# Mutating a minibinder against a DUF3850 domain-containing protein

The target is a DUF3850 domain-containing protein from unclassified Caudoviricetes.

Target sequence: MLTLNIKEKYLLPILDGDKTFEIREKRDRNFHVGQYICLKHTASEVVNHKNVIINTMLIIKIKYITNYAQKPDYVVFSFDKVGDVMTELEEIKHD

Starting minibinder: MRIREFYGQKGSNDYELDVYAKTDKGTYKYEIIVFKVKNSSEAQKIAIKALKEEFPFEPKKITIYTRKLKE

Predicted complex (target, then binder):
């Protein structure tokens, strides 16, 4: 399953249901209708003097795709959200 | 065992969260509903803050599944 990194400010509208599409440079990837993709945001924070990695993940399924009126090598695809958003918090140990 | 309910202040969304805390003594599940928040990130922060007082041991990993409740 392809994983695409996404900044939190672009992920939140997707989680709210306001944004149902992505615009991406294709590069060496193949995007196609029915494809499952993991949208992933990773951050690190210091909580109570401990380093913590926070991963927020959402699975999407491509519903429609087009490159009409885009710069070369760019595509626009719409999607459905698959399942619940998953967040994992894990302490980074220095032992 | 019990579902815990919490409230935000100025949001219009309600979220259900399943929280799994992995500890040396096993994995504990907490079922939480957070009302009146702006987004899932705010709901998660409220849930974690409330649960810190209830964790019997320091969790090694916390996994949260969050779903928006529809009206």
């Amino acid at each position: 399953m392809l994983t695409l990194n996404i900044k939190e400010k672009y992920l939140l509208p997707i989680l709210d249901g306001d944004k149902t599409f992505e615009i991406r440079e294709k590069r060496d990837r193949n995007f196609h209708v029915g494809q499952y993709i993991c949208l992933k945001h990773t951050a690190s924070e210091v909580v109570n003097h401990k380093n913590v990695i926070i991963n927020t993940m959402l699975i999407i399924k491509i519903k429609y795709i087009t490159n009409y009126a885009q710069k070369p090598d760019y595509v626009v695809f719409s999607f459905d959200k698959v399942g619940d958003v998953m967040t994992e918090l894990e302490e980074i140990k220095h032992d | 065992m019990r579902i815990r309910e919490f409230y935000g202040q100025k949001g219009s969304n309600d979220y259900e969260l399943d929280v799994y805390a992995k500890t040396d003594k096993g994995t504990y599940k907490y079922e939480i509903i957070v009302f009146k928040v702006k987004n899932s990130s705010e709901a998660q922060k409220i849930a974690i803050k409330a649960l810190k007082e209830e964790f019997p041991f320091e969790p090694k990993k916390i996994t949260i599944y969050t779903r928006k409740l529809k009206e």

Every structure and binding outcome here is a computational prediction, not a measurement.

## The first helix and fourth strand

Could S40K with K52F cost the binder some of its grip? In its first helix, S40 grazes the target's L15, and K52 grazes V47 and N48. Yes, the predicted grip loosens sharply. No reliable bound structure emerges, and those faint contacts don't explain why.

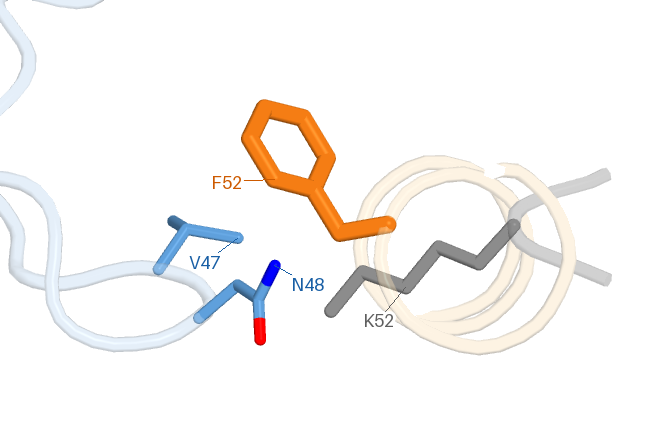
K52F near the target's V47 and N48, with the old side chain gray, the new one orange and target residues blue. Here and below, any dashes link polar atoms that lie close in one sampled model; the description keeps to bonds found in a majority of the models.

Does Y15E with Q44M improve complementarity? The binder's Y15, on its second strand, brushes the target's D16, while helical Q44 rests on and hydrogen-bonds to T87. No, predicted binding worsens greatly, leaving the complex uncertain. Glutamate may repel D16, though either mutation could be responsible.

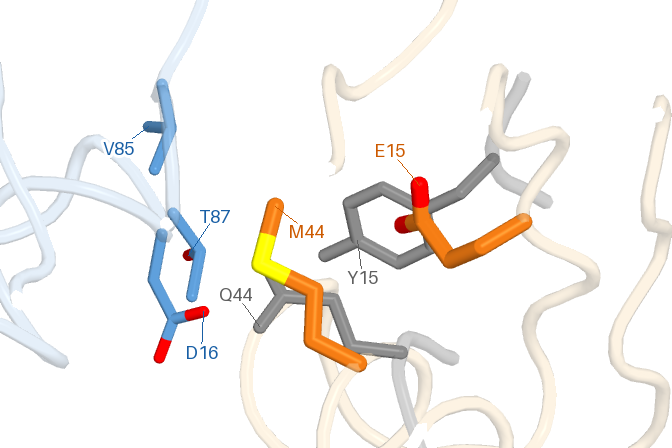
Q44M and Y15E with the target's D16, V85 and T87.

How does N39H with T66A look for binding? The binder's loop residue N39 skims the target's L12 and D16, and fourth-strand T66 meets V85 through packing and a backbone hydrogen bond. Very poor: predicted binding deteriorates, with no dependable pose. Alanine favors strands less than threonine does, which may contribute.

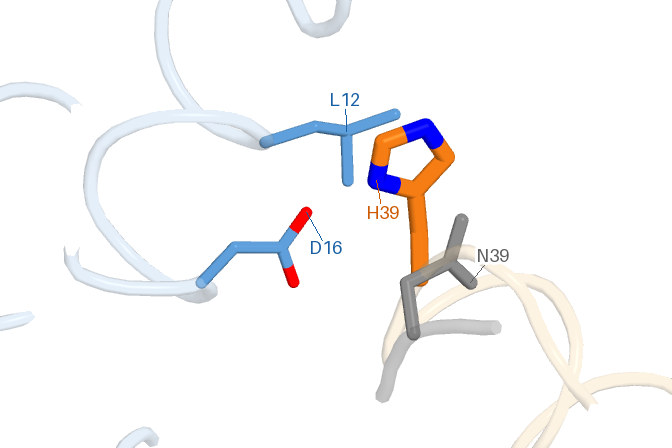
N39H beside the target's L12 and D16.

What is the net effect of I62H with K68M? On the binder's fourth strand, I62 packs against the target's L89 and pairs with its backbone, while K68 hardly reaches D16. A large predicted loss, without a convincing complex. Polar histidine may be a poor neighbor for leucine.

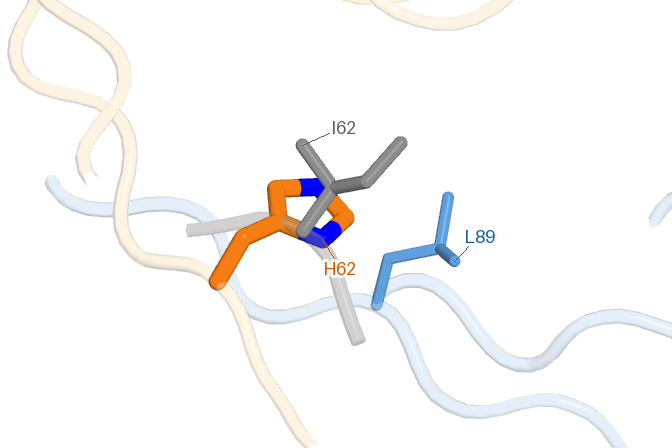
I62H next to the target's L89.

Would Q44L with Y65F strengthen the grip? The binder's Q44 hydrogen-bonds to the target's T87, and Y65 lies against M86. No, predicted binding stays roughly where it was, so the starting design remains the running best. L44 and F65 keep the packing, suggesting that neither glutamine's hydrogen bond nor tyrosine's hydroxyl is essential.

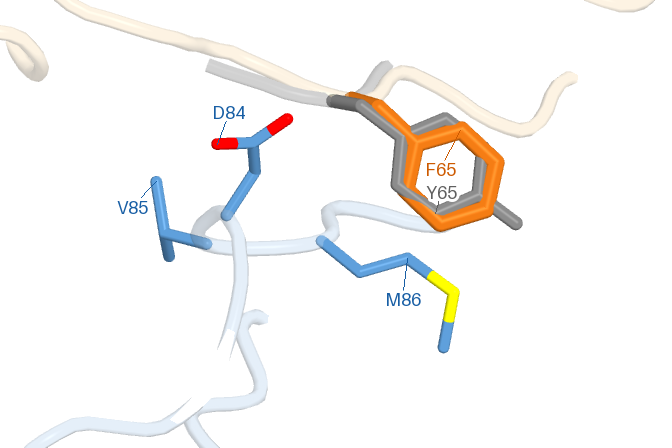
Y65F with the target's D84, V85 and M86.

## Along the helix and into the following loop

Is S41L with K52F something I'd regret ordering? The binder's S41 only brushes the target's E8 and L12, as K52 does V47 and N48. No, predicted binding improves, and this mutant becomes the running best. L41 nestles against the target's E8, L12, L15 and T56. F52 presses on V47, N48 and V52, with a backbone hydrogen bond to N48. Both probably cover greasy surface that the polar residues left exposed, although K52F wasn't enough alongside S40K.

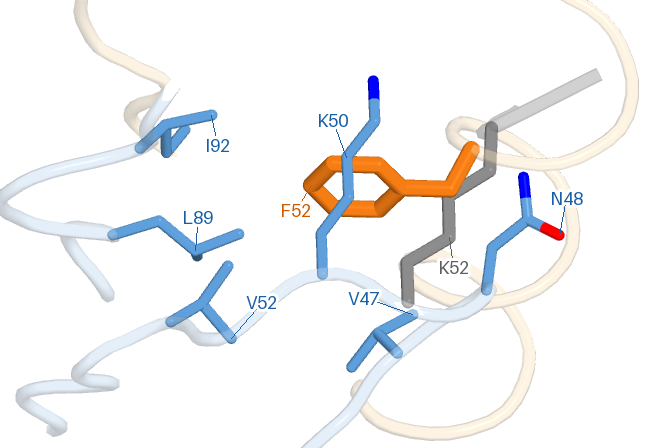
K52F, with the old binder laid onto the new pose, among the target's V47, N48, K50, V52 and L89.

Could Q44H, F57N and P59I loosen the grip? The binder's Q44 now hydrogen-bonds to the target's T56 and T87, while loop residues F57 and P59 have no lasting contacts. No, the predicted grip tightens, and all three carry forward. H44 keeps the T87 bond and spreads over V85 and M86; N57 and I59 barely reach the target. The binder's K60 pairs with the backbone of E91, though its E58 loses a salt bridge to K50. Histidine's mix of packing and polarity may help, but the credit can't be divided.

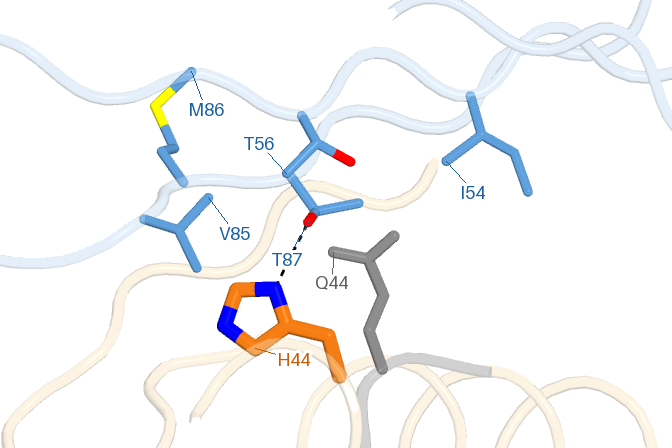
Q44H among the target's I54, T56, V85, M86 and T87.

## Charges and packing across the interface

Does combining K45E, F52Q and K61L improve the fit? The binder's K45 forms a salt bridge with the target's E8, F52 covers V47 and L89, and fourth-strand K61 leans on E90. No, predicted binding is much worse, and the pose is unresolved. Placing an acid opposite E8 and giving up hydrophobic cover are both plausible causes.

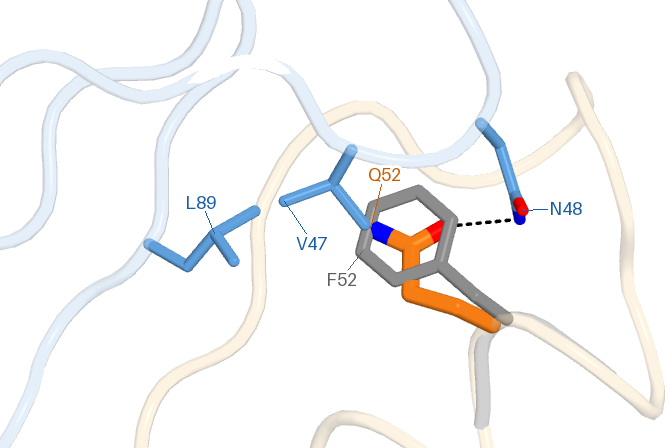
F52Q near the target's V47, N48 and L89.

How does S40D with I64T look? The binder's S40 hydrogen-bonds to the target's D84, and I64 packs against T87 while pairing with its backbone. Poor; modelled binding deteriorates badly. D40 touches L15 and V85 but loses the D84 bond, perhaps because like charges repel. T64 retains only the backbone pairing, and the binder's H44 slips off V85 and M86.

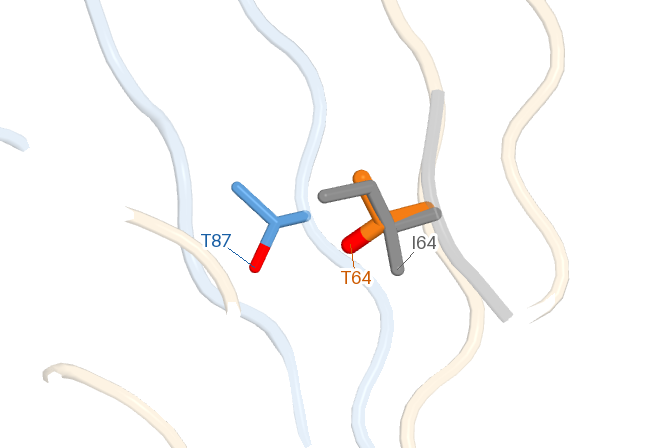
I64T opposite the target's T87.

What is the net effect of F52M with I59M? The binder's F52 sits on the target's V47 and L89, and I59 skims K50 and E91. Essentially none is predicted, and the running best stands. M52 packs against V47 and K50, with a backbone hydrogen bond to N48, while M59 stays peripheral. Another large hydrophobic residue can apparently stand in for phenylalanine.

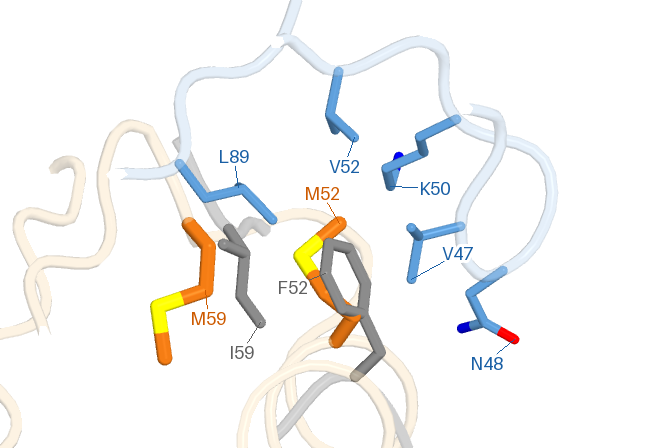
F52M and I59M with the target's V47, N48, K50, V52 and L89.

Would S40K with R67S strengthen the grip? The binder's S40 bonds to the target's D84, while fourth-strand R67 now has no consistent partner. Yes, predicted binding strengthens, making this the running best. K40 forms a salt bridge with D84 and lies along V85; S67 just grazes D84. The binder's K49 also gains a salt bridge to the target's E45. Charge pairing is a likely reason, but S40K was in a failed mutant earlier, so context seems to matter.

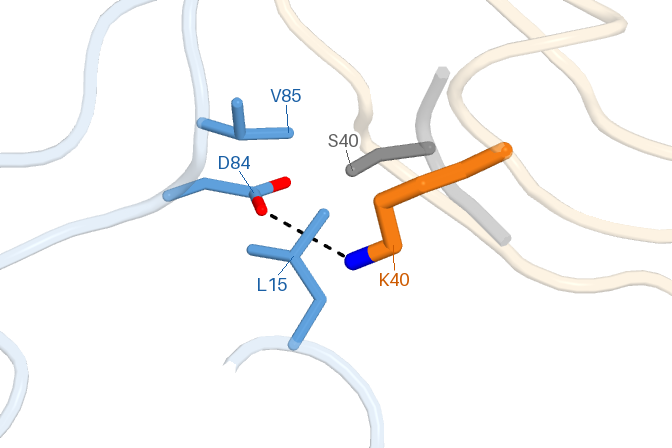
S40K beside the target's L15, D84 and V85.

## The helix face and the paired strand

Would I regret ordering L41K with K61E? The binder's L41 sits among the target's E8, L12, L15, T56 and V85, and K61 now forms a salt bridge with E88. Probably; predicted binding gets far worse, with no trustworthy complex. A charge in that largely greasy patch and an acid facing E88 could each be costly.

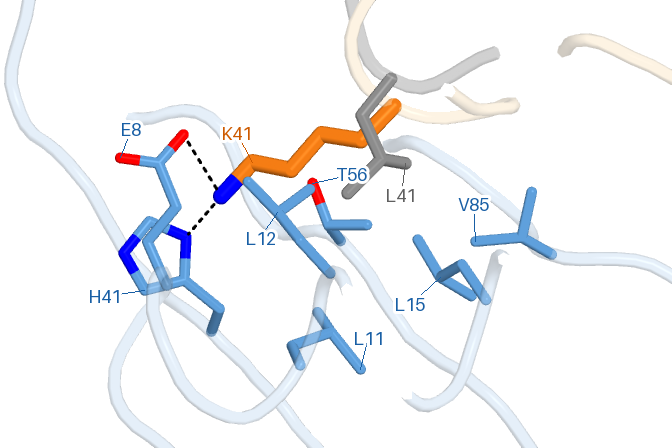
L41K amid the target's E8, L11, L12, L15, T56 and V85.

Could H44F, K61E and T66A cost some grip? The binder's H44 touches the target's V85 and hydrogen-bonds to T87, K61 pairs with E88, and T66 brushes D84. Yes, the predicted grip loosens drastically, and no clear pose remains. K61E and T66A have each appeared in failed mutants already, so phenylalanine can't be singled out.

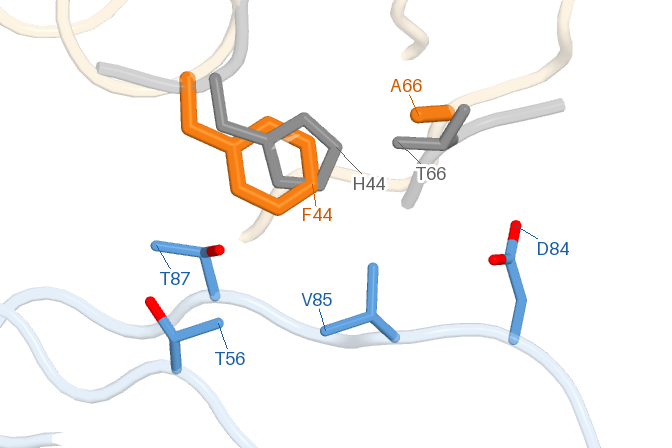
H44F and T66A with the target's T56, D84, V85 and T87.

Does L41A with I64M improve complementarity? The binder's L41 fills the patch around the target's L12 and L15, and I64 pairs with the backbone of T87. No, computed binding falls steeply, leaving the arrangement in doubt. Alanine probably leaves a gap, and methionine lacks the beta-branching that favors strands.

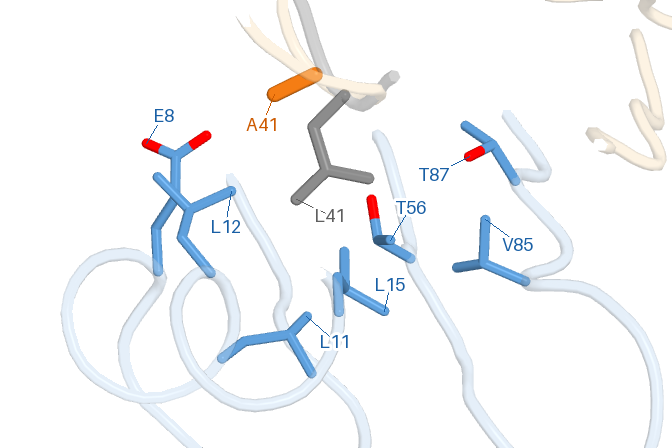
L41A surrounded by the target's E8, L11, L12, L15, T56, V85 and T87.

How does I48V with I64V look? The binder's helical I48 rests on the target's I54 and L89, while I64 makes its backbone bond to T87. Promising: predicted binding improves, and both join the running best. V48 keeps L89 but leaves I54, V64 preserves the pairing, and the binder's L41 now reaches the target's L11. Smaller side chains may let the helix settle closer, though the contacts offer limited evidence.

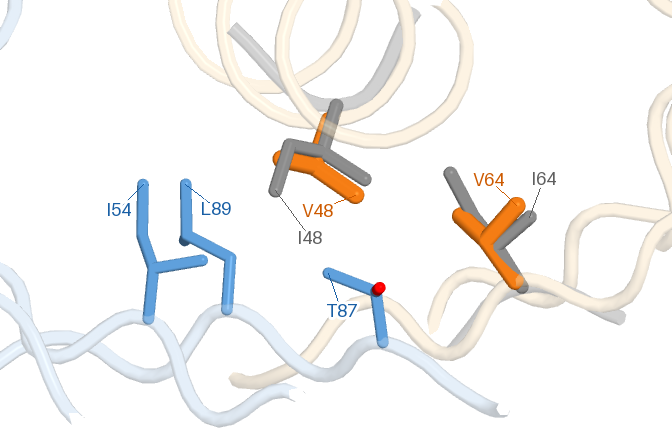
I48V and I64V with the target's I54, T87 and L89.

## The rim of the interface

What is the net effect of T27I with K60R? The binder's third-strand T27 makes no regular contact, and K60 skims the target's L89, E90 and E91. No real change is predicted, so neither is kept. I27 stays uninvolved, and R60 bonds to E91 through the backbone, which needs no particular side chain.

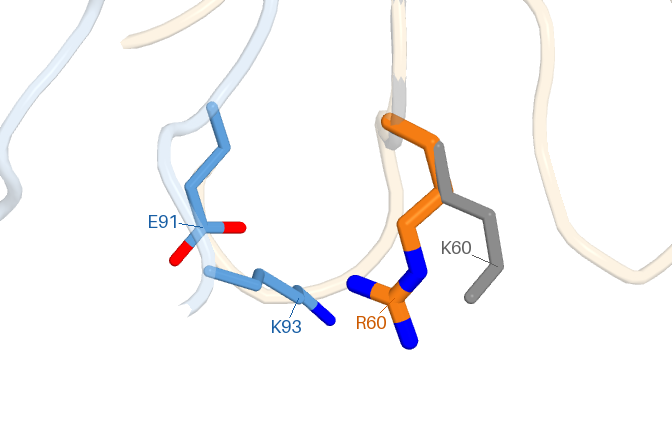
K60R near the target's E91 and K93.

Would A50G with E53A strengthen the grip? In the binder's helix, A50 has no stable target contact, while E53 rests against the target's V47. No, predicted binding stays about the same, and the running best is unchanged. G50 remains out of contact and A53 only brushes V47 and N48, suggesting that these side chains contribute little.

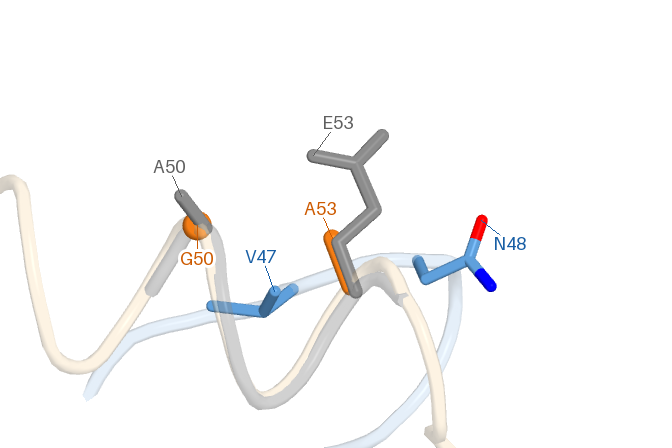
E53A and A50G with the target's V47 and N48.

## What this target wants

The best design carries S40K, S41L, Q44H, I48V, K52F, F57N, P59I, I64V and R67S. It is predicted to bind far better than the start, with a confidently modelled interface.

Final sequence: MRIREFYGQKGSNDYELDVYAKTDKGTYKYEIIVFKVKNKLEAHKIAVKALFEEFPNEIKKITVYTSKLKE

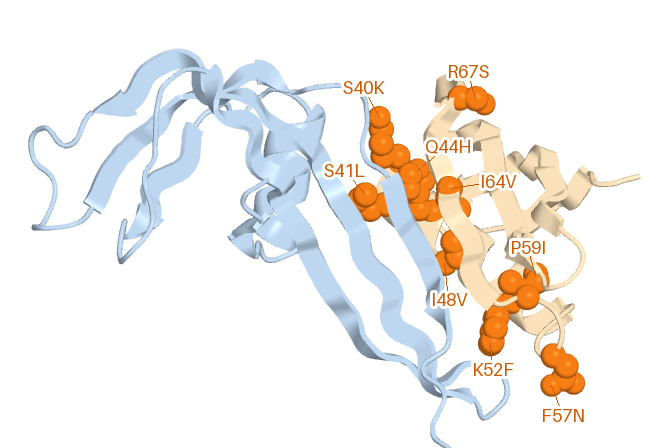
The final complex, with the target pale blue, the binder pale orange and side chains that differ from the start as orange spheres.

The predictions favor a hydrophobic helix face on the binder: leucine at 41 against the target's L11, L12 and L15, valine at 48 against L89, and phenylalanine or methionine at 52 over V47. Histidine at 44 offers both packing and a hydrogen bond to T87.

Alongside, they favor a binder strand whose I62 and V64 pair with the backbone of the target's L89 and T87, with an aromatic residue at 65 on M86. Lysines at binder positions 40, 45, 49 and 61 complement the target's D84, E8, E45 and E88, respectively.

The predictions discourage acids at binder positions 40, 45 and 61, a small or charged residue at 41, polar replacements at 52, 62 or 64, methionine at 64 and alanine at 66. Mutations always came in groups, so each preference remains an inference.